User: The target is the PTS EIIB type-3 domain of the lactose-specific PTS system EIICB component from Lacticaseibacillus casei: EVDVLVLCAGGGTSGILANALNKLSKERGLKLSAAARAYGQDMDLIKDMNMVILAPQMESMKGNLKKITDKYGVKLVTTTGRQYIELTNNGDMALDFVESNL

The starting nanobody, numbered sequentially along its chain, is: QLQLQESGPGLVKPSETLSLTCTVSGGSIKSSSPYWGWIRQPPGKGLEWIGHIYYTGSANYEPSLENRVTISVDTSKNQFSLKLSSVTAADTAVYYCARRLFLRGIDHRGQGTLVTVSS

The two are predicted to dock like this:
Amino acid sequence: EVDVLVLCAGGGTSGILANALNKLSKERGLKLSAAARAYGQDMDLIKDMNMVILAPQMESMKGNLKKITDKYGVKLVTTTGRQYIELTNNGDMALDFVESNL
Amino acid sequence: QLQLQESGPGLVKPSETLSLTCTVSGGSIKSSSPYWGWIRQPPGKGLEWIGHIYYTGSANYEPSLENRVTISVDTSKNQFSLKLSSVTAADTAVYYCARRLFLRGIDHRGQGTLVTVSS
Repeated sequence: EVDVLVLCAGGGTSGILANALNKLSKERGLKLSAAARAYGQDMDLIKDMNMVILAPQMESMKGNLKKITDKYGVKLVTTTGRQYIELTNNGDMALDFVESNL
Repeated sequence: QLQLQESGPGLVKPSETLSLTCTVSGGSIKSSSPYWGWIRQPPGKGLEWIGHIYYTGSANYEPSLENRVTISVDTSKNQFSLKLSSVTAADTAVYYCARRLFLRGIDHRGQGTLVTVSS
């Protein structure tokens, strides 16, 4: 199973993206699960992930997060603001994004 | 057994639109998990992803082609299609239609059809 964590600054949009991924995963029988957290919340979860998607507002934390994700062999993927909005509004695009960055 | 077959003109003039159809047999395009896609191989080069579409109409494209490409699906005919506008000689390639599965890649591909862009 591919386990994805969406990290944000605390807004609700990371939950929207995670829910979009989970909805399509359930509907189509995919081996994919997504969770959303604010940066600093439940960060031990990172070690259990295959990928962390970093919301664009969190770009400044990329360096610190990369040290953690590299330690556990977890993919860290950043997004631009326009890209992130598109992913939250288009679940098929979000699935392509996950697949292409693994 | 699922099969995919490309059809369309093999010669297209520069500046015109390349148009191909993929006919799916032995299975339904209206399937809950796969994407239906187009790839191409220019002479002497590797395979290039063009884009793909989910049967409900949601499509994603290679960013460098996005402004010239449209992929469409017709579930009533069990077909999907490619239109690539404003072609040049650089668009000469063997074009393949394909079925792609999330995280598993292409599991079925057509035989391919050569499209030459020439005056």

Expert: Every structure and effect on binding here is a computational prediction, not a measurement.

User: The binder's CDR3 Gly105 only grazes target Glu99. Weaker or stronger: the binder with glycine 105 to asparagine?

Expert: Weaker, as predicted, so the starting design remains the reference. No reliable binding pose emerges. The loop may need glycine's flexibility or small size here.

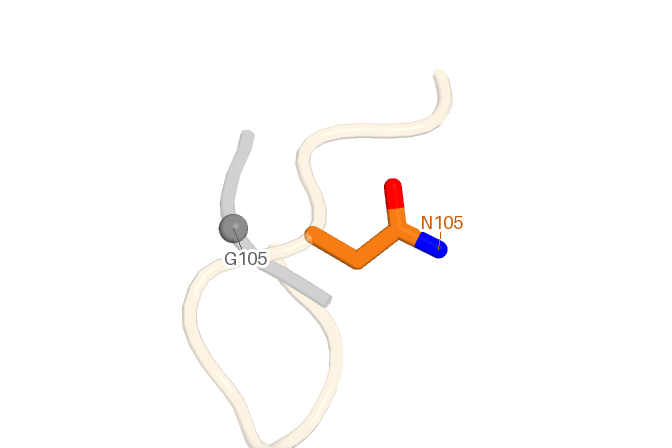
Glycine 105 to asparagine, with the old residue gray and the new orange; target residues, blue in close-ups, are too distant to appear. The close-ups each come from a single predicted structure, whose polar contacts are dashed; a bond that most other predictions lack is treated as absent in the text.

User: In CDR2, Ser58 contacts target Asp92, and Asn60 target Met93 and Asp96. In CDR3, Phe102 lies against target Leu30, Leu32, Leu95 and Glu99, and Leu103 against target Val2 and Glu99. What is your best estimate for combining serine 58 to histidine, asparagine 60 to methionine, phenylalanine 102 to leucine and leucine 103 to histidine?

Expert: It weakens binding, by this estimate, and the reference stays. The binder cannot be placed with confidence. Disturbing the hydrophobic CDR3 pair is a plausible cause, but the four effects cannot be separated.

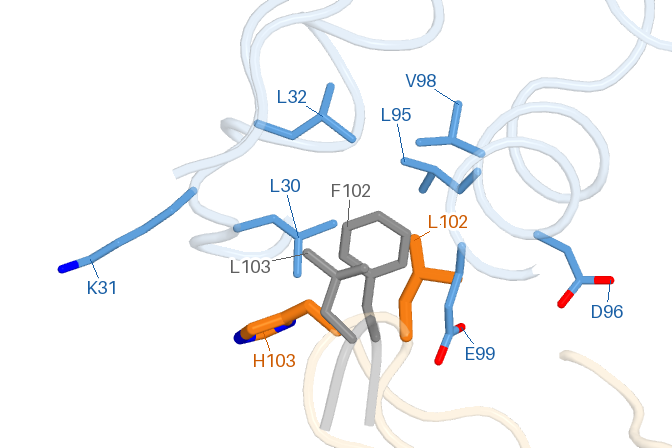
Phenylalanine 102 to leucine and leucine 103 to histidine, near target Leu30, Leu32, Leu95 and Glu99.

User: CDR2's Thr56 has no consistent contact with the target. Summarise the binding consequence of threonine 56 to serine.

Expert: Slightly enhanced binding is predicted, and this variant becomes the reference. Serine keeps the hydroxyl and drops a methyl group. It has no lasting target partner either, so contacts do not explain the gain.

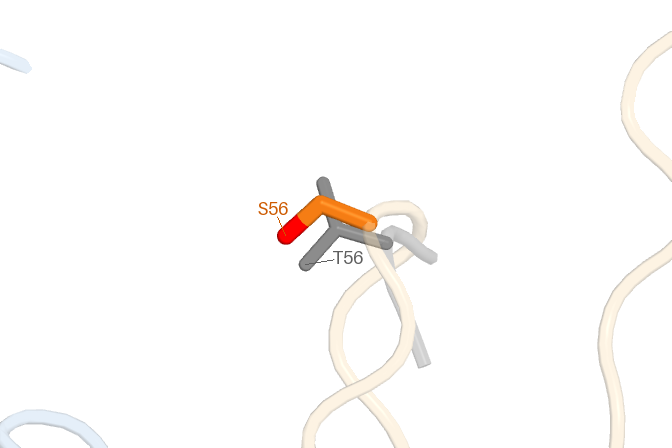
Threonine 56 to serine, with no target residue near enough to draw.

User: Binder Asn60 hydrogen-bonds to the target's Asp92 backbone and to Asp96, which it also rests against. Is asparagine 60 to arginine an upgrade?

Expert: No, more of a predicted sidegrade, so it is not kept. Arg60 lies along target Asp92, Met93 and Asp96, forming a salt bridge with the last. However, binder His52 loses its hydrogen bond to Asp96, and binder Arg104 comes near the target's similarly positive Lys31. These changes may cancel out.

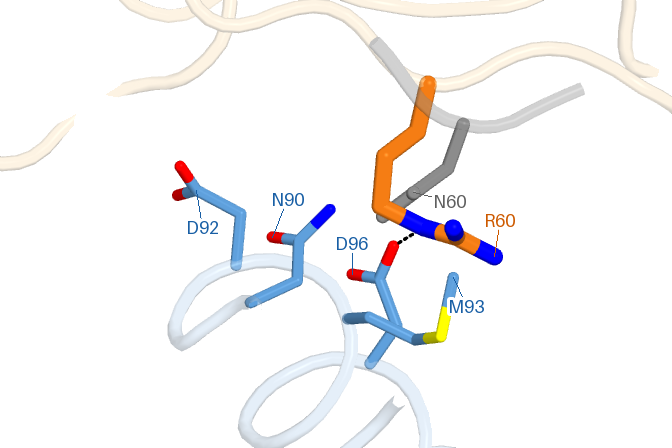
Asparagine 60 to arginine, beside target Asp92, Met93 and Asp96.

User: Binder Leu103 nestles against target Val2 and Glu99, with a backbone hydrogen bond to the latter. How's binding affected by leucine 103 to glutamate?

Expert: Very negatively, in the prediction, and leucine stays. No dependable pose is found. Glutamate probably sacrifices hydrophobic contact while putting a negative charge beside target Glu99.

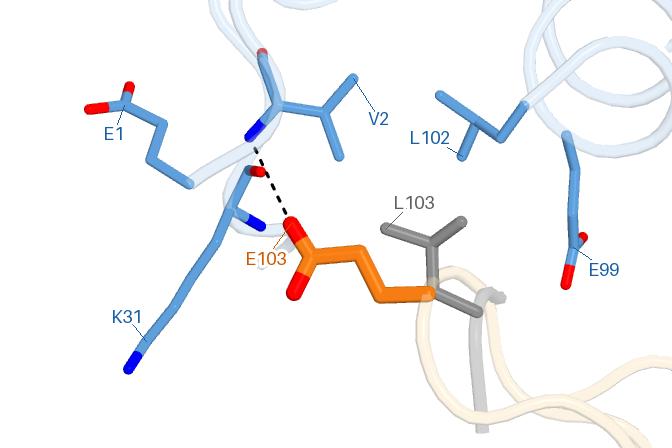
Leucine 103 to glutamate, with target Val2, Lys31 and Glu99.

User: In CDR1, Ser33 brushes target Arg28 and Leu30, while Pro34 has no stable contact. Binder Ser58 hydrogen-bonds to target Asn90 and Asp92, and CDR3's Arg100 forms a salt bridge with target Glu99. Weaker or stronger: the binder with serine 33 to glycine, proline 34 to tyrosine, serine 58 to proline and arginine 100 to lysine?

Expert: Stronger, by prediction, and all four enter the reference. Gly33 makes a backbone-to-backbone hydrogen bond with target Arg28, whose backbone also gains a bond from binder Ser32. Tyr34 finds no regular partner, Pro58 rests on target Asp92, and Lys100 keeps the salt bridge. Binder Tyr35 loses its contacts with Asp92. A reshaped CDR1 may fit better, though no single mutation can take the credit here.

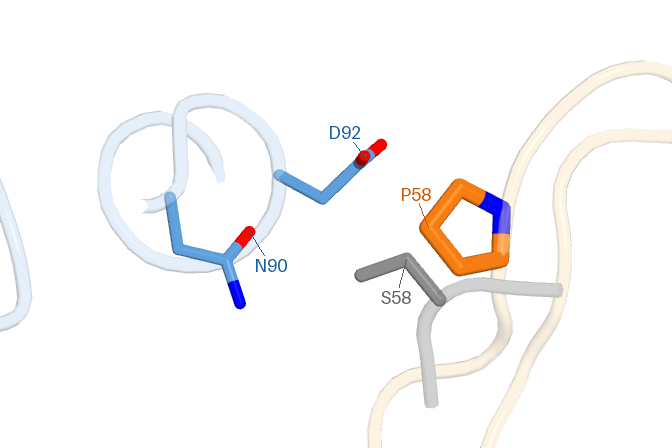
Serine 58 to proline, beside target Asn90 and Asp92.

User: In this reference, Leu103 still meets target Val2 and Glu99. Could you estimate whether leucine 103 to glutamate now strengthens, weakens or preserves binding?

Expert: It greatly weakens binding, by this estimate, and is dropped. The pose is again uncertain. The same result in two backgrounds suggests that an acid is ill suited to this partly hydrophobic, partly acidic spot.

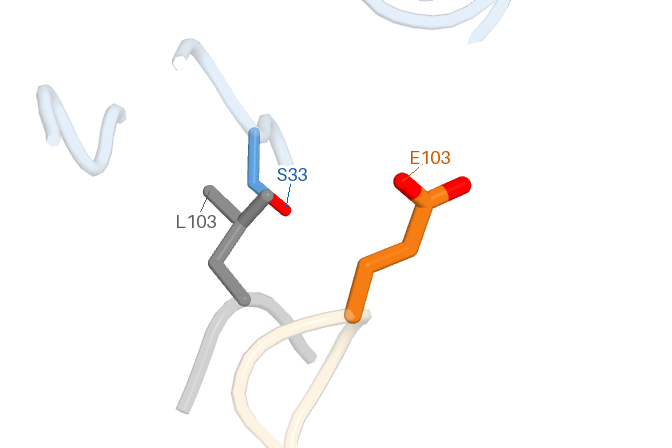
Leucine 103 to glutamate, with the old binder overlaid on the new pose and target Ser33 drawn.

User: Binder Lys30 has no persistent contact, Pro58 rests on target Asp92, Lys100 pairs with target Glu99, and Leu101 skims that glutamate. Summarise the consequence of combining lysine 30 to arginine, proline 58 to serine, lysine 100 to arginine and leucine 101 to glycine.

Expert: Greatly reduced binding is predicted, so the reference holds. There is no trustworthy pose to inspect. Two mutations undo parts of the last gain, and glycine may loosen CDR3, but their shares are unknown.

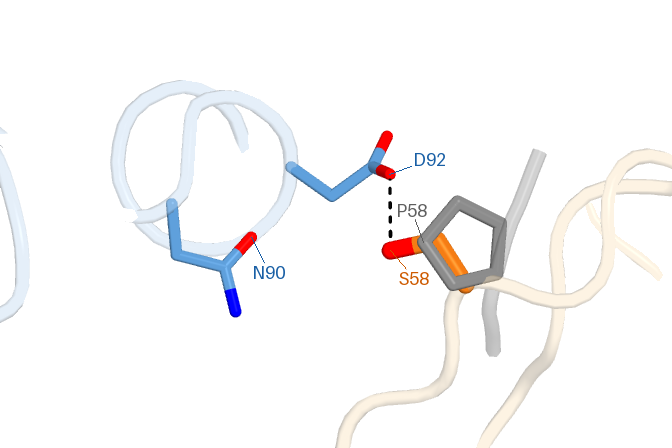
Proline 58 to serine, beside target Asn90 and Asp92.

User: Binder Asn60 now sits against target Asp92 and Asp96, hydrogen-bonding to the former's backbone and to the latter. Is asparagine 60 to arginine an upgrade in this background?

Expert: Yes, a large predicted upgrade, and the new reference. Arg60 again spans target Asp92, Met93 and Asp96, with a salt bridge to Asp96. This time binder His52 loses no bond, and binder Tyr54 and Gly57 gain hydrogen bonds to target Arg28. A long, positive side chain suits this acidic stretch of helix, but the benefit apparently depends on the surrounding loops.

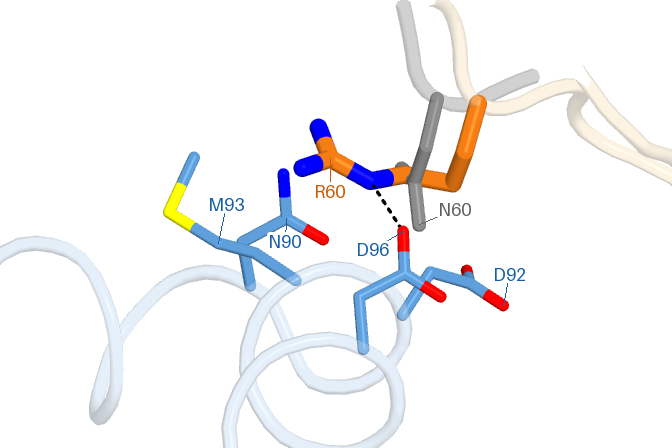
Asparagine 60 to arginine, with target Asn90, Asp92, Met93 and Asp96.

User: Binder Lys30 and Arg104 lack consistent contacts, while Lys100 pairs with target Glu99 and Leu101 just reaches it. How's binding affected by lysine 30 to arginine, lysine 100 to arginine, leucine 101 to arginine and arginine 104 to leucine together?

Expert: Very negatively, as modelled, and none is kept. Arg30 remains unengaged, Arg100 retains the salt bridge, and Leu104 grazes target Glu99. Arg101 approaches target Lys31, and binder Gly57 loses its bond to target Arg28. Repulsion between Arg101 and Lys31 may contribute, but this variant does not isolate it.

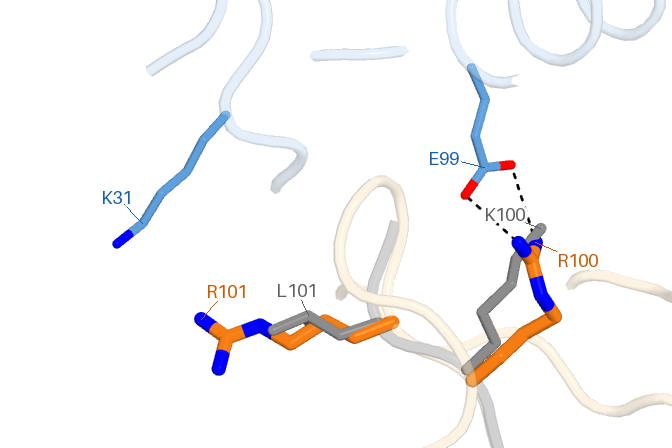
Lysine 100 to arginine and leucine 101 to arginine, near target Lys31 and Glu99.

User: CDR1's Ser32 hydrogen-bonds to the backbone of target Arg28. Weaker or stronger: the binder with serine 32 to histidine?

Expert: Weaker, according to the prediction, so serine stays. His32 leans on target Arg28 and Gly29 and bonds to the Gly29 backbone instead. Binder Tyr54 and Gly57 both lose their bonds to Arg28, suggesting that the bulkier ring disrupts the neighbouring network.

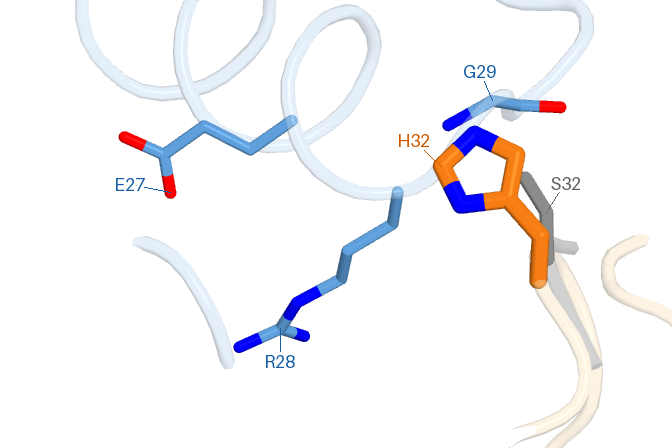
Serine 32 to histidine, beside target Glu27, Arg28 and Gly29.

User: CDR2's Tyr54 lies against target Arg28 and hydrogen-bonds to its backbone. What is your best estimate for tyrosine 54 to lysine?

Expert: It weakens binding sharply, by this estimate, and the reference is unchanged. No convincing pose emerges. The likely problem is replacing an aromatic surface against the arginine with a charge that repels it.

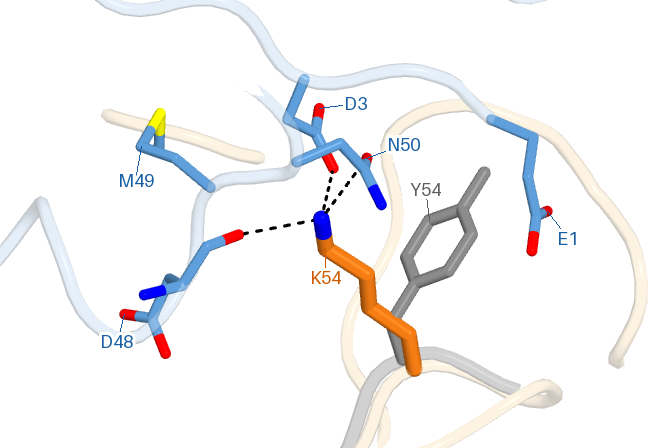
Tyrosine 54 to lysine, with the old binder overlaid on the new pose near target Glu1, Asp3 and Asp48.

User: Binder Lys100 forms a salt bridge with target Glu99. Summarise the binding consequence of lysine 100 to arginine alone.

Expert: Greatly reduced binding is predicted, and lysine stays. Arginine makes the same salt bridge, so the contacts do not explain the drop. Its broader charged group may fit this background less well. This mutation could also have contributed to both losing combinations that contain it.

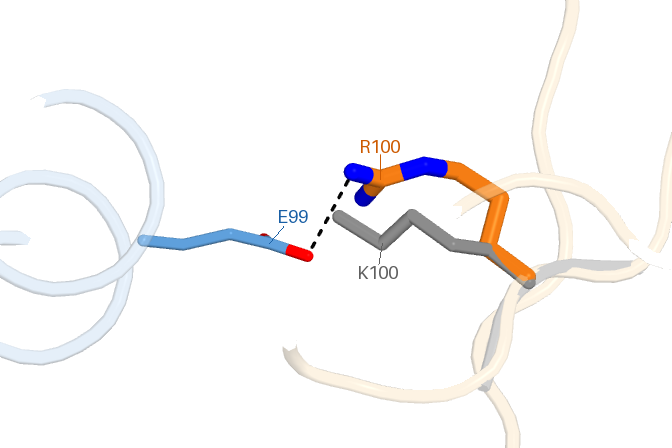
Lysine 100 to arginine, beside target Glu99.

User: Binder Leu103 touches target Val2 and Glu99. Is leucine 103 to phenylalanine an upgrade?

Expert: No, a predicted downgrade, and it is not adopted. Phe103 keeps those contacts and the backbone bond, and also reaches target Lys31, Leu32, Val98 and Leu102. Yet binder Phe102 loses contact with target Leu32, and binder Gly57 loses its bond to target Arg28. The larger ring seems to gain its contacts at the expense of the overall fit.

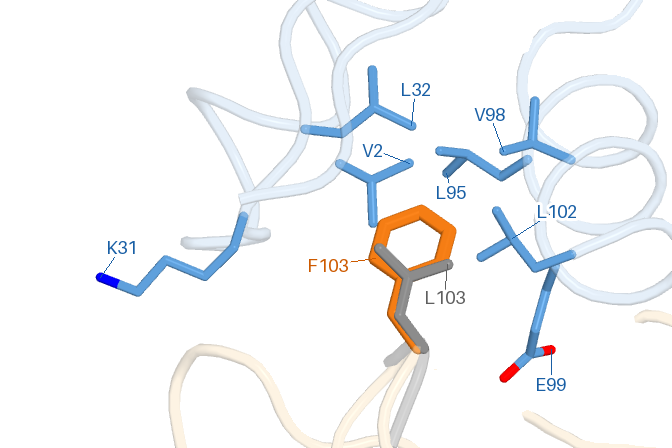
Leucine 103 to phenylalanine, among target Val2, Lys31, Leu32, Val98, Glu99 and Leu102.

User: Binder Arg60 covers target Asp92 and Met93 and forms a salt bridge with Asp96. How's binding affected by arginine 60 to histidine?

Expert: Very negatively, as computed, so arginine remains. His60 touches both aspartates and hydrogen-bonds to Asp96, but the salt bridge and Met93 contact disappear. Binder His52, Tyr54 and Gly57 lose hydrogen bonds, although Ser32 gains one to the target's Gly29 backbone and Leu103 reaches target Leu102. Shorter and mostly neutral, histidine probably cannot replace arginine's reach and charge.

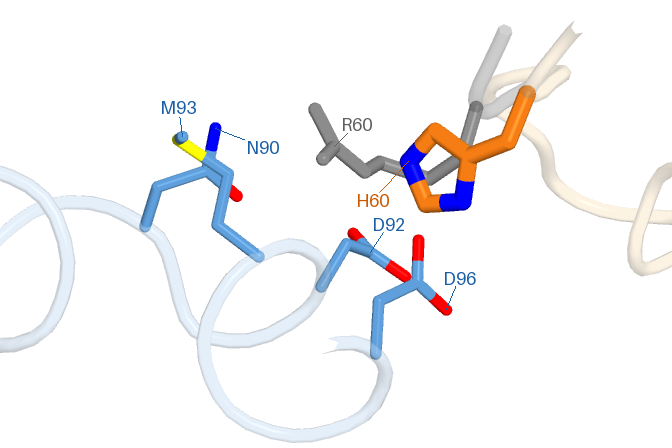
Arginine 60 to histidine, beside target Asp92, Met93 and Asp96.

User: Which design is best overall?

Expert: The current reference, predicted to bind far better than the start. It carries Gly33, Tyr34, Ser56, Pro58, Arg60 and Lys100: QLQLQESGPGLVKPSETLSLTCTVSGGSIKSSGYYWGWIRQPPGKGLEWIGHIYYSGPARYEPSLENRVTISVDTSKNQFSLKLSSVTAADTAVYYCARKLFLRGIDHRGQGTLVTVSS

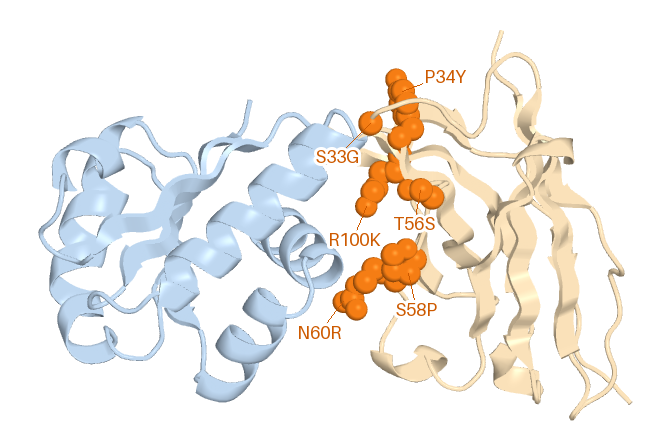
The final complex, with the target pale blue, the binder pale orange and side chains that differ from the start as orange spheres.

User: What does this target want from a binder?

Expert: The predictions favor engaging three areas. Around target Arg28, they favor a hydrogen-bond network from binder Ser32, Gly33, Tyr35, Tyr54 and Gly57, with a small side chain at 32 and an aromatic one at 54.

Along the target's acidic helix, they favor arginine at binder position 60 for Asp96 and lysine at 100 for Glu99, accompanied by binder His52 bonding to Asp96 and Pro58 resting on Asp92. Arg60 pays off only once the changes at 33, 34, 58 and 100 are present as a group.

At the target's hydrophobic patch of Val2, Leu30, Leu32 and Leu95, they favor binder Phe102 and the moderately sized Leu103, with glycine retained at 105.

They disfavor glutamate or phenylalanine at binder position 103, lysine at 54, histidine at 32 or 60, and arginine at 100 in the final background. Extra contacts or a conserved charge do not ensure better predicted binding, especially when the bonds around target Arg28 are lost.